A leucine on a loop of the target, a bacterial CoA-binding domain-containing protein, is touched by both chains of the antibody Fv studied here. The effects on binding described below are predictions, drawn from assessing modelled interfaces, and neither structures nor outcomes have been measured.

Target: MDIAKLLTTYKHIAIVGISEKPDRASHAVARYLIHAGYTIYPVNPTLSSVLGLECWPSLSDIPAEKRERIEIVNIFRKPQDVPPVVDEAIAIGAKTIWMQLGITNEAAAEKARKAGLDVVQNRCISVEHMHLVS

Starting Fv: VH: EVQLVESGGGLVQPGGSLRLSCAASGYNLRLSYLNWVRQAPGKGLEWVGWILAFIDYITYAADFKRRFTFSLDTSKSTAYLQMNSLRAEDTAVYYCAKHPPDSEYKPSDPDVWGQGTLVTVSS VL: DIQMTQSPSSLSASVGDRVTITCSASQDLGKNLNWYQQKPGKAPKVLIYFADRLESGVPSRFSGSGSGTDFTLTISSLQPEDFATYYCQQMDMDRLTFGQGTKVEIK

Predicted starting complex, target first:
Amino acid sequence: MDIAKLLTTYKHIAIVGISEKPDRASHAVARYLIHAGYTIYPVNPTLSSVLGLECWPSLSDIPAEKRERIEIVNIFRKPQDVPPVVDEAIAIGAKTIWMQLGITNEAAAEKARKAGLDVVQNRCISVEHMHLVS
Amino acid sequence: EVQLVESGGGLVQPGGSLRLSCAASGYNLRLSYLNWVRQAPGKGLEWVGWILAFIDYITYAADFKRRFTFSLDTSKSTAYLQMNSLRAEDTAVYYCAKHPPDSEYKPSDPDVWGQGTLVTVSS
Amino acid sequence: DIQMTQSPSSLSASVGDRVTITCSASQDLGKNLNWYQQKPGKAPKVLIYFADRLESGVPSRFSGSGSGTDFTLTISSLQPEDFATYYCQQMDMDRLTFGQGTKVEIK
């Protein structure tokens, strides 16, 4: 599925590794996606809230009613930390793994593809959305 | 053809201010990361920070956070680096550099650089 | 912050020599490492991206290898126009980092 199709089909996005600091990409991207009309599920074990939203320690800790809706798992974690997030994304039934700009992990990507997920690596979801609506 | 042209460098005294310009052509300045990178004489490359204007995302390297400010004038297709409280160690050639706009096969990296503009901070 | 250490800091070699430059990172980068060439008085230009992919228009004597924390740039047969300083560079989500550079001088 191409990127334009992913972004128009799906509306529920988990942001794993979101920061409360406004000068971090994960914060700015989340802010953009909220204004673009996506439903955002923040994930960071060190935060209880961010951008006025409840924040959960992991994908698995999101209440079942909410986590079953998650379609895109947008990852702001170091490359070596991506595999556990991909494992959780598969387990909760997500449709897409999206590794942000500067983040790649080909082993994790292949695992996600074998499980039937779409994979995007090394791209900013906000930039791709911006090109879609521009 | 994508081009970046820096200007506004010159001689300034310590404690002074200077505004550099980066005139962009051939792409939409708001839709790519734009970096500022500097190089002191005889030294290596040092990242100053970047801006992705479309989503209001700006990050500065720690040493520059309080003294340097990035901005854009989209009507002129020009980015600015405002430098305040300049010190002798800020003497460098300053480059602007952009990332590829949207490449599925390329990792993000600055691929187009300007020629640089020299800032000299000296009493 | 990620530390990037290049080795050597400078070298002299003859035309035709094989030249090898290394870059060590303080954290696992996967393959997210680029190599730049900067000639005197010029802006840097990218040679290699994603550790081992050659940028368009770059001569095939340049190659890159490595992943994780250790990366290598190789010039298989040094040419007079290869006199330059070479930098490794990485990007994470929120910053860019350059290595300190390796100056290559032609004998």
């Amino acid at each position: 599925m191409d990127i334009a199709k992913l972004l128009t089909t799906y509306k529920h996005i988990a942001i794993v590794g979101i920061s409360e600091k406004p000068d971090r990409a994960s914060h700015a991207v989340a802010r953009y996606l909220i204004h673009a009309g996506y439903t955002i599920y923040p994930v960071n074990p060190t935060l209880s809230s961010v951008l006025g939203l409840e924040c959960w320690p992991s994908l698995s800790d999101i209440p079942a009613e909410k986590r079953e809706r998650i379609e895109i798992v947008n990852i702001f974690r170091k490359p070596q930390d991506v595999p556990p997030v991909v494992d959780e994304a598969i387990a909760i039934g997500a449709k897409t793994i999206w590794m942000q700009l500067g983040i790649t992990n080909e082993a994790a990507a292949e695992k996600a593809r074998k499980a039937g997920l779409d994979v995007v690596q090394n791209r900013c979801i906000s930039v791709e959305h911006m090109h879609l609506v521009s | 053809e994508v081009q970046l042209v820096e200007s506004g460098g010159g001689l300034v005294q310590p404690g002074g201010s200077l505004r550099l310009s980066c005139a962009a052509s051939g792409y939409n300045l708001r839709l790519s990361y734009l970096n500022w990178v500097r190089q002191a004489p005889g030294k290596g490359l040092e990242w100053v920070g970047w801006i992705l204007a479309f989503i209001d995302y700006i990050t500065y390297a720690a040493d520059f956070k309080r003294r340097f400010t990035f901005s854009l004038d989209t009507s002129k297709s020009t980015a600015y680096l405002q430098m305040n409280s300049l010190r002798a160690e800020d003497t460098a050639v300053y480059y602007c550099a952009k990332h590829p706009p949207d490449s599925e096969y390329k990792p993000s990296d600055p691929d187009v650089w300007g020629q640089g503009t020299l800032v000299t901070v000296s009493s | 912050d990620i530390q990037m250490t290049q080795s050597p800091s400078s070298l002299s070699a003859s035309v035709g020599d094989r030249v090898t430059i290394t870059c060590s990172a303080s954290q696992d980068l996967g393959k997210n490492l680029n190599w730049y060439q900067q000639k005197p008085g010029k802006a840097p230009k990218v040679l290699i991206y994603f550790a081992d992919r050659l940028e368009s228009g770059v001569p095939s004597r340049f190659s890159g290898s490595g992943s994780g924390t250790d990366f290598t740039l190789t010039i298989s047969s040094l040419q007079p126009e290869d006199f330059a300083t070479y930098y490794c560079q990485q990007m994470d989500m929120d910053r860019l980092t350059f290595g300190q550079g390796t100056k290559v001088e032609i004998k």

Binder residues carry the prefix H: or L: for the heavy or light chain, and target residues have none. Numbering is sequential along each chain rather than following an antibody scheme.

The leucine is L101, which lies against H:Y33 and L:M91. CDR-H2 covers a helical surface that includes A28, Y32, S126, V127 and M130, while CDR-L3 reaches R24, F76 and I103. Each step is compared with the template, the best design so far, which is initially the starting Fv.

Looking at step 1, H:Y33->Q/H:S108->V, the predicted binding verdict is strongly unfavorable. H:Y33 in CDR-H1 rests against L101, whereas H:S108 in CDR-H3 has no stable partner. The variant cannot be placed reliably, so its contacts are unknown. Losing an aromatic cover for the leucine is a plausible cause, but either swap could be responsible.

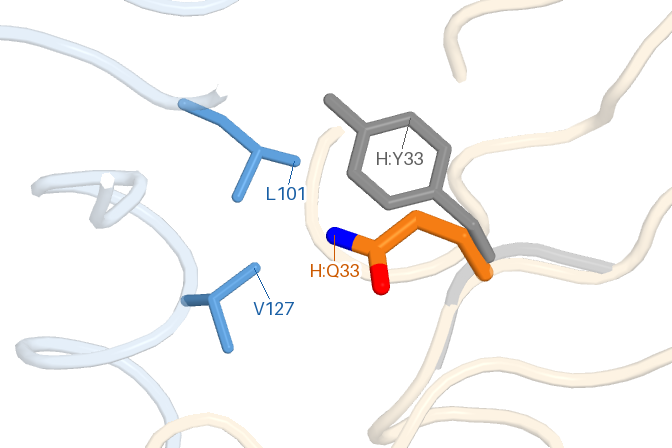
H:Y33->Q near L101 and V127, with the variant overlaid on the template's pose, the old side chain gray, the new one orange and target residues blue. The close-ups each come from a single predicted structure, whose polar contacts are dashed; the discussion ignores those that don't recur across predictions.

In step 2, the H:K106->N variant's predicted engagement with the target fades sharply. This CDR-H3 lysine has no consistent target contact, yet with asparagine the model finds no dependable binding mode. The contacts do not explain the loss, though the lysine may support the loop's shape.

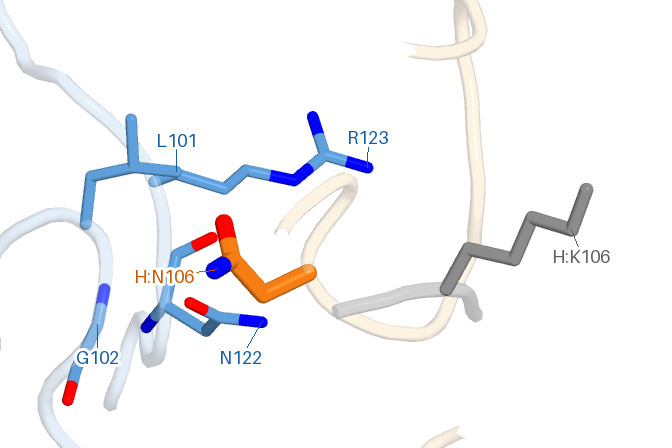
H:K106->N overlaid on the template's pose, with L101, G102, N122 and R123.

On the prediction for step 3, H:F54->W/H:Y57->H would make binding much weaker. In the template's CDR-H2, H:F54 sits against Y32 and M130, and H:Y57 lies across D23, R24, A25 and A28. The variant's placement is again uncertain. Tryptophan may be too bulky, or histidine too small and polar, but the pair cannot separate these possibilities.

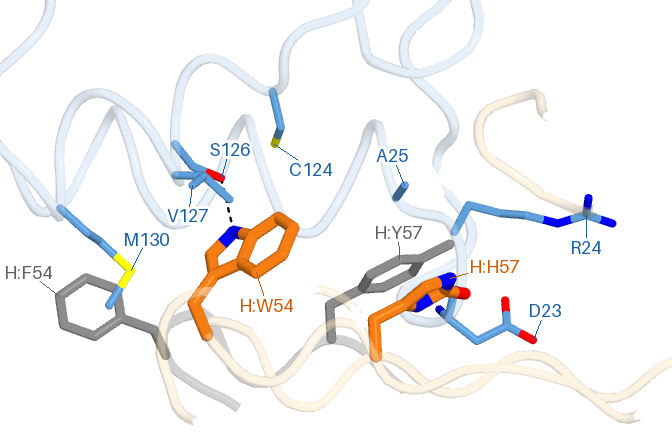
H:F54->W/H:Y57->H with D23, R24, A25, S126, V127 and M130.

Step 4 changes the binder by H:L31->K, and what follows for predicted binding is enhancement. The CDR-H1 leucine leans on M130. Lysine keeps that contact and adds a hydrogen bond to S134, the target's terminal residue, so its hydrocarbon stem and polar tip seem to suit this edge of the site. Elsewhere, L:M93 gains a backbone-to-backbone hydrogen bond with L101, while H:I55 loses contact with A28. This variant becomes the template.

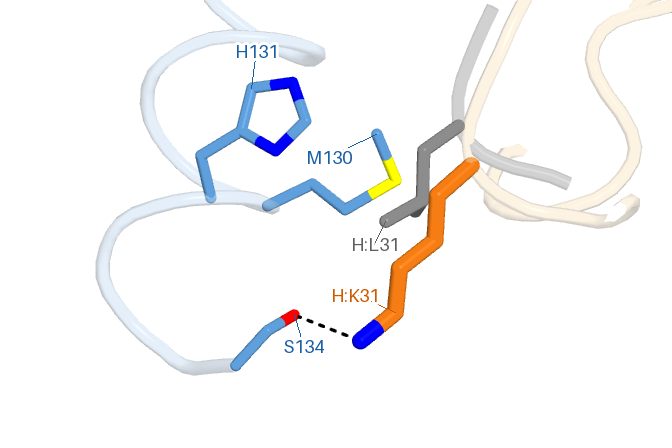
H:L31->K with M130, H131 and S134.

In terms of predicted binding, step 5, H:Y33->V/H:I58->R, makes the binder far inferior to the template. Valine only grazes L101, probably because it lacks the tyrosine's reach. In CDR-H2, H:I58 brushes D23, but arginine finds no lasting partner despite the nearby negative charge. New contacts appear with A28, I3 and R123, while hydrogen bonds to R31 and D23 disappear, suggesting that the whole interface shifts.

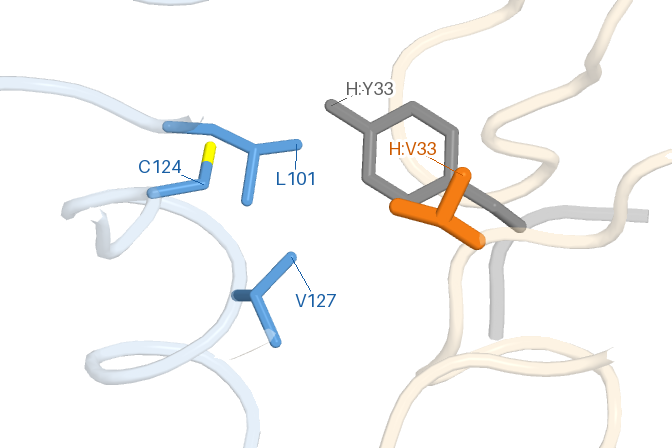
H:Y33->V with L101, C124 and V127.

Looking at step 6, H:Y105->S/H:S108->T, the computed verdict is favorable. In CDR-H3, H:Y105 only skims R123, and the serine replacing it has no regular contact. H:S108 is at the fringe of L101, and threonine, with its extra methyl group, settles against it. Better cover of the leucine may help, as may shedding a little-used ring. Both swaps enter the template.

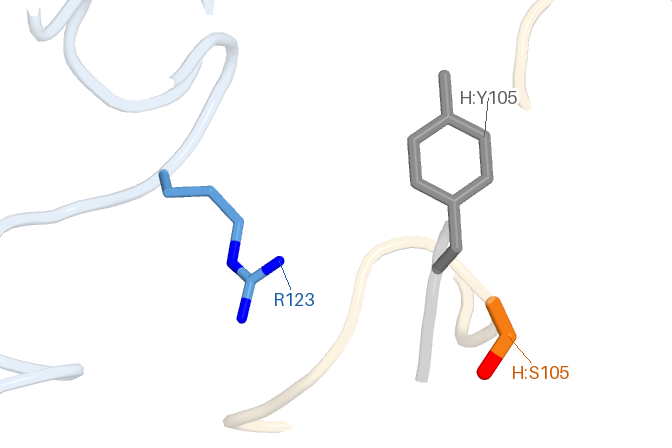
H:Y105->S with R123.

In step 7, the H:Y57->F/L:M91->Q variant's predicted engagement fades. Phenylalanine keeps the tyrosine's contacts with D23, R24, A25 and A28. In CDR-L3, however, methionine's snug contact with L101 gives way to a glutamine that merely brushes L101 and G102. This makes the light-chain swap the likelier cause, and the template stays.

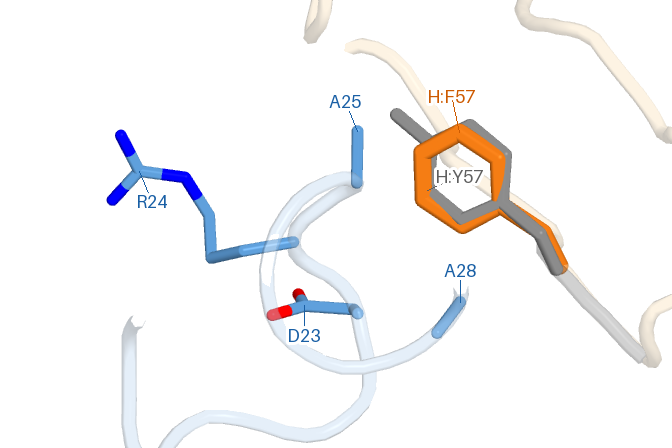
H:Y57->F with D23, R24, A25 and A28.

On the prediction for step 8, H:Y33->E/H:T59->I would make binding weaker. Glutamate gives up L101 for a hydrogen bond to H131, and isoleucine in CDR-H2 loses the threonine's faint contact with D23. H:W50 moves against L101 and other nonpolar contacts form, but the hydrogen bonds from H:K31 to S134 and H:D56 to R31 are lost. Three different replacements for H:Y33 have now loosened or obscured its contact with L101 in poorer variants, although each came with a second swap.

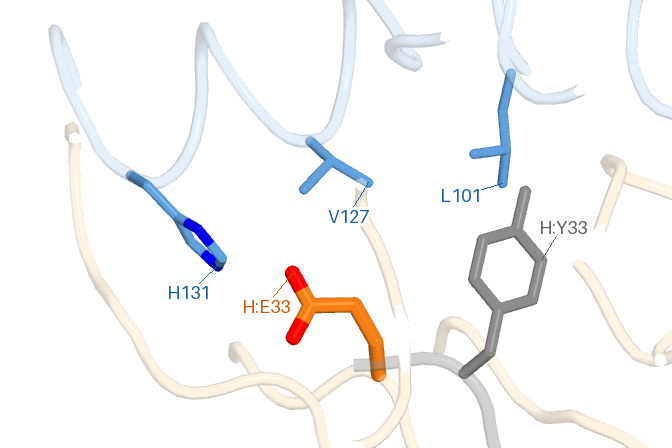
H:Y33->E with L101, V127 and H131.

Step 9 changes the binder by L:D28->N/L:M91->I, and the expected result for binding is impairment. In CDR-L1, aspartate and asparagine both stay at the margin of P79 and Q80. Isoleucine meets L101 as methionine does, so the contacts give no clear explanation. Its branched shape may fit less well, or the lost charge may matter.

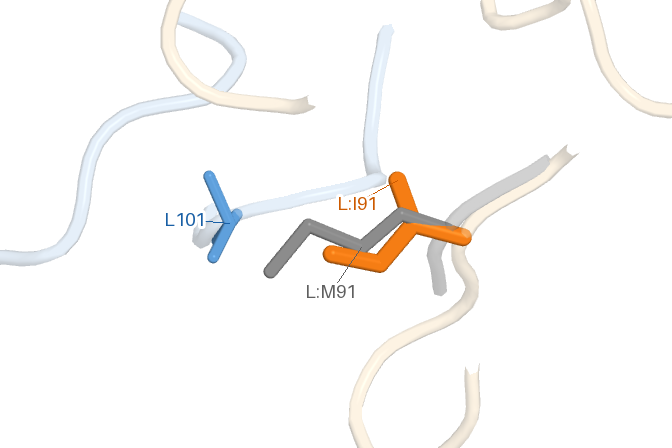
L:M91->I with L101.

In terms of predicted binding, step 10, L:M91->Q alone, leaves the binder inferior to the template. Here glutamine does rest against L101, but its polar amide is presumably a poorer neighbor for leucine than methionine's flexible, nonpolar chain. This swap could by itself account for the decline in step 7.

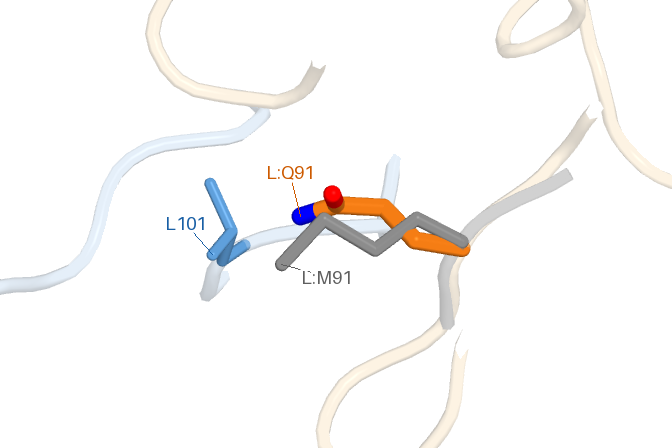
L:M91->Q with L101.

Looking at step 11, H:Y57->F/L:N32->V, the predicted verdict is neutral. Phenylalanine again preserves the ring's contacts, suggesting that the hydroxyl contributes little. In CDR-L1, asparagine hydrogen-bonds to N122 and the G102 backbone, whereas valine makes nonpolar contact with both residues. H:K31 also trades its hydrogen bond to S134 for one from its backbone to H131. The exchanges appear to balance, and neither swap is kept.

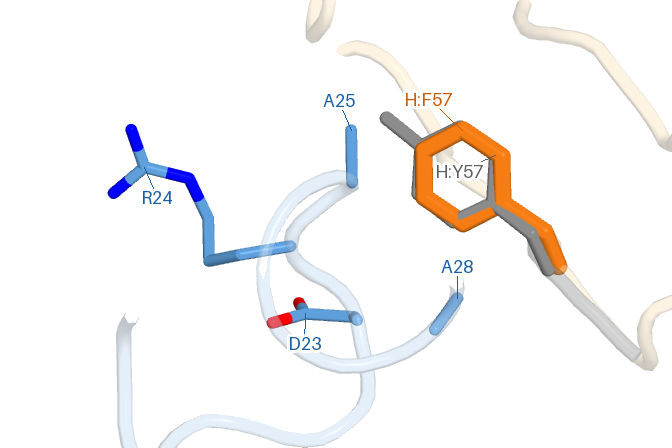
H:Y57->F with D23, R24, A25 and A28.

In step 12, the H:P101->Y/L:N32->V variant's predicted engagement intensifies. The CDR-H3 proline scarcely reaches H131, but tyrosine lies along V127, E128 and H131 and hydrogen-bonds to E128. A ring with a polar tip suits this partly nonpolar, partly charged helix face. Valine again gives up the asparagine's hydrogen bonds and sits against G102. H:L52 gains contact with V127, and H:K31 leaves S134 to lean on H131 and bond to it through the backbone. Since valine was part of a neutral pair in step 11, tyrosine is the likelier source of the gain, though it is not tested alone. Both swaps join the template.

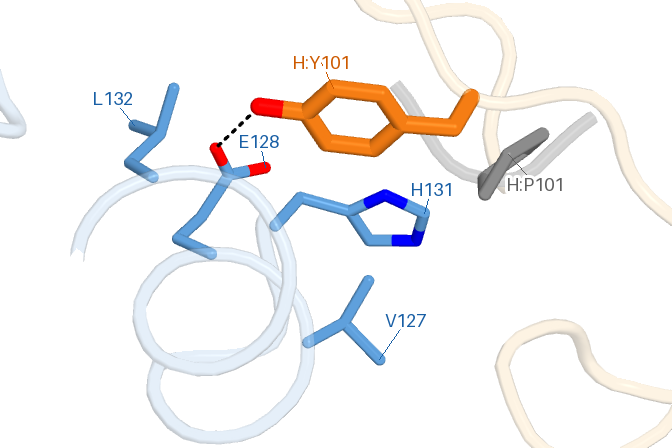
H:P101->Y with V127, E128, H131 and L132.

On the prediction for step 13, L:M91->Q/L:D92->T would make binding about the same. Glutamine stays against L101, and threonine, like the aspartate before it, only brushes L101 and G102. A new hydrogen bond links the H:E104 backbone to R123. The earlier cost of glutamine may be offset by the second swap or softened by the changed template, so the preference for methionine seems to depend on context. The template is unchanged.

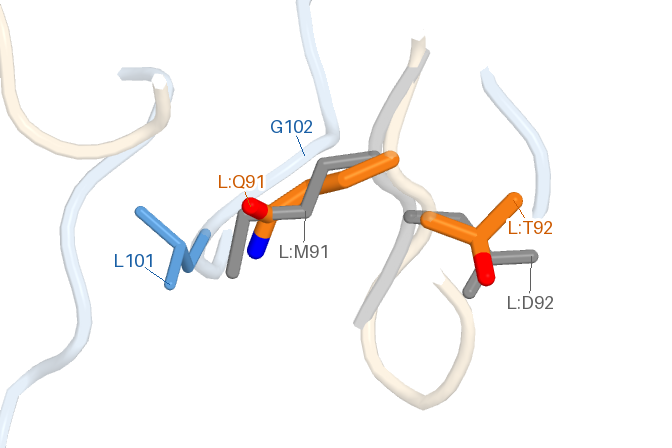
L:M91->Q/L:D92->T with L101 and G102.

Step 14 changes the binder by H:K106->N/L:D92->T, and what follows for predicted binding is severe impairment. Asparagine grazes H131 where lysine had no regular partner, and threonine moves closer against G102. H:Y101 and L:M93 pick up contacts with L101, but H:K31 loses H131 and H:I55 loses S126, which points to a rearranged interface. Because H:K106->N was also very costly alone, it is the main suspect, and neither swap is kept.

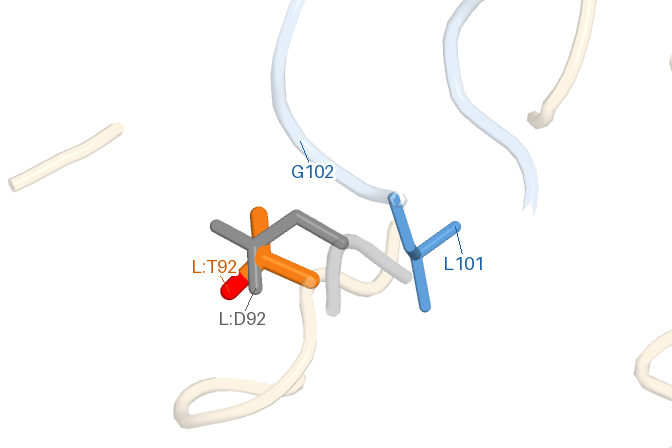
L:D92->T with L101 and G102, with the old binder overlaid on the new pose.

The best design overall comes from step 12 and carries H:L31->K/H:P101->Y/H:Y105->S/H:S108->T/L:N32->V. It is predicted to bind far better than the starting Fv, and its interface is modelled with confidence.

Final Fv: VH: EVQLVESGGGLVQPGGSLRLSCAASGYNLRKSYLNWVRQAPGKGLEWVGWILAFIDYITYAADFKRRFTFSLDTSKSTAYLQMNSLRAEDTAVYYCAKHPYDSESKPTDPDVWGQGTLVTVSS VL: DIQMTQSPSSLSASVGDRVTITCSASQDLGKVLNWYQQKPGKAPKVLIYFADRLESGVPSRFSGSGSGTDFTLTISSLQPEDFATYYCQQMDMDRLTFGQGTKVEIK

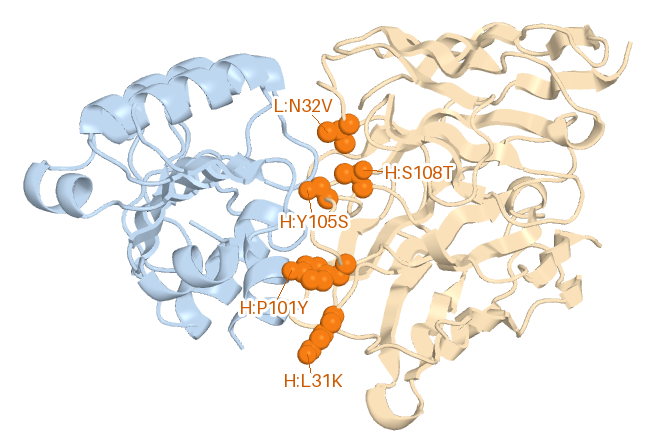
The whole final complex, with the target pale blue, the binder pale orange and side chains that differ from the start as orange spheres.

For this target, the predictions favor nonpolar cover around L101, supplied in the final model by H:Y33, H:P107 and L:M91. Along the helix from V127 to H131, they favor side chains that combine a nonpolar body with a polar end, as H:Y101 and H:K31 do. CDR-H2 carries the neighboring surface, with H:L52 against V127, H:F54 and H:I55 against Y32 and S126, and a six-membered aromatic ring at heavy position 57 across D23 to A28. In the light chain, L:V32, L:F50 and L:M93 cover G102, T104, and F76 with I103, respectively.

Polar contacts complete the modelled site. R123 takes hydrogen bonds from the backbones of H:D102 and H:S103 and from the small H:S105, R31 bonds to the CDR-H2 backbone, and R24 pairs with the acidic L:D94.

The predictions argue most clearly against asparagine at H:K106, even though the lysine makes no steady contact. They also discourage, on evidence from paired swaps, smaller or more polar replacements for H:Y33 and the combination of H:F54->W with H:Y57->H. At light position 91, methionine remains the safest choice, since no variant replacing it is predicted to bind better.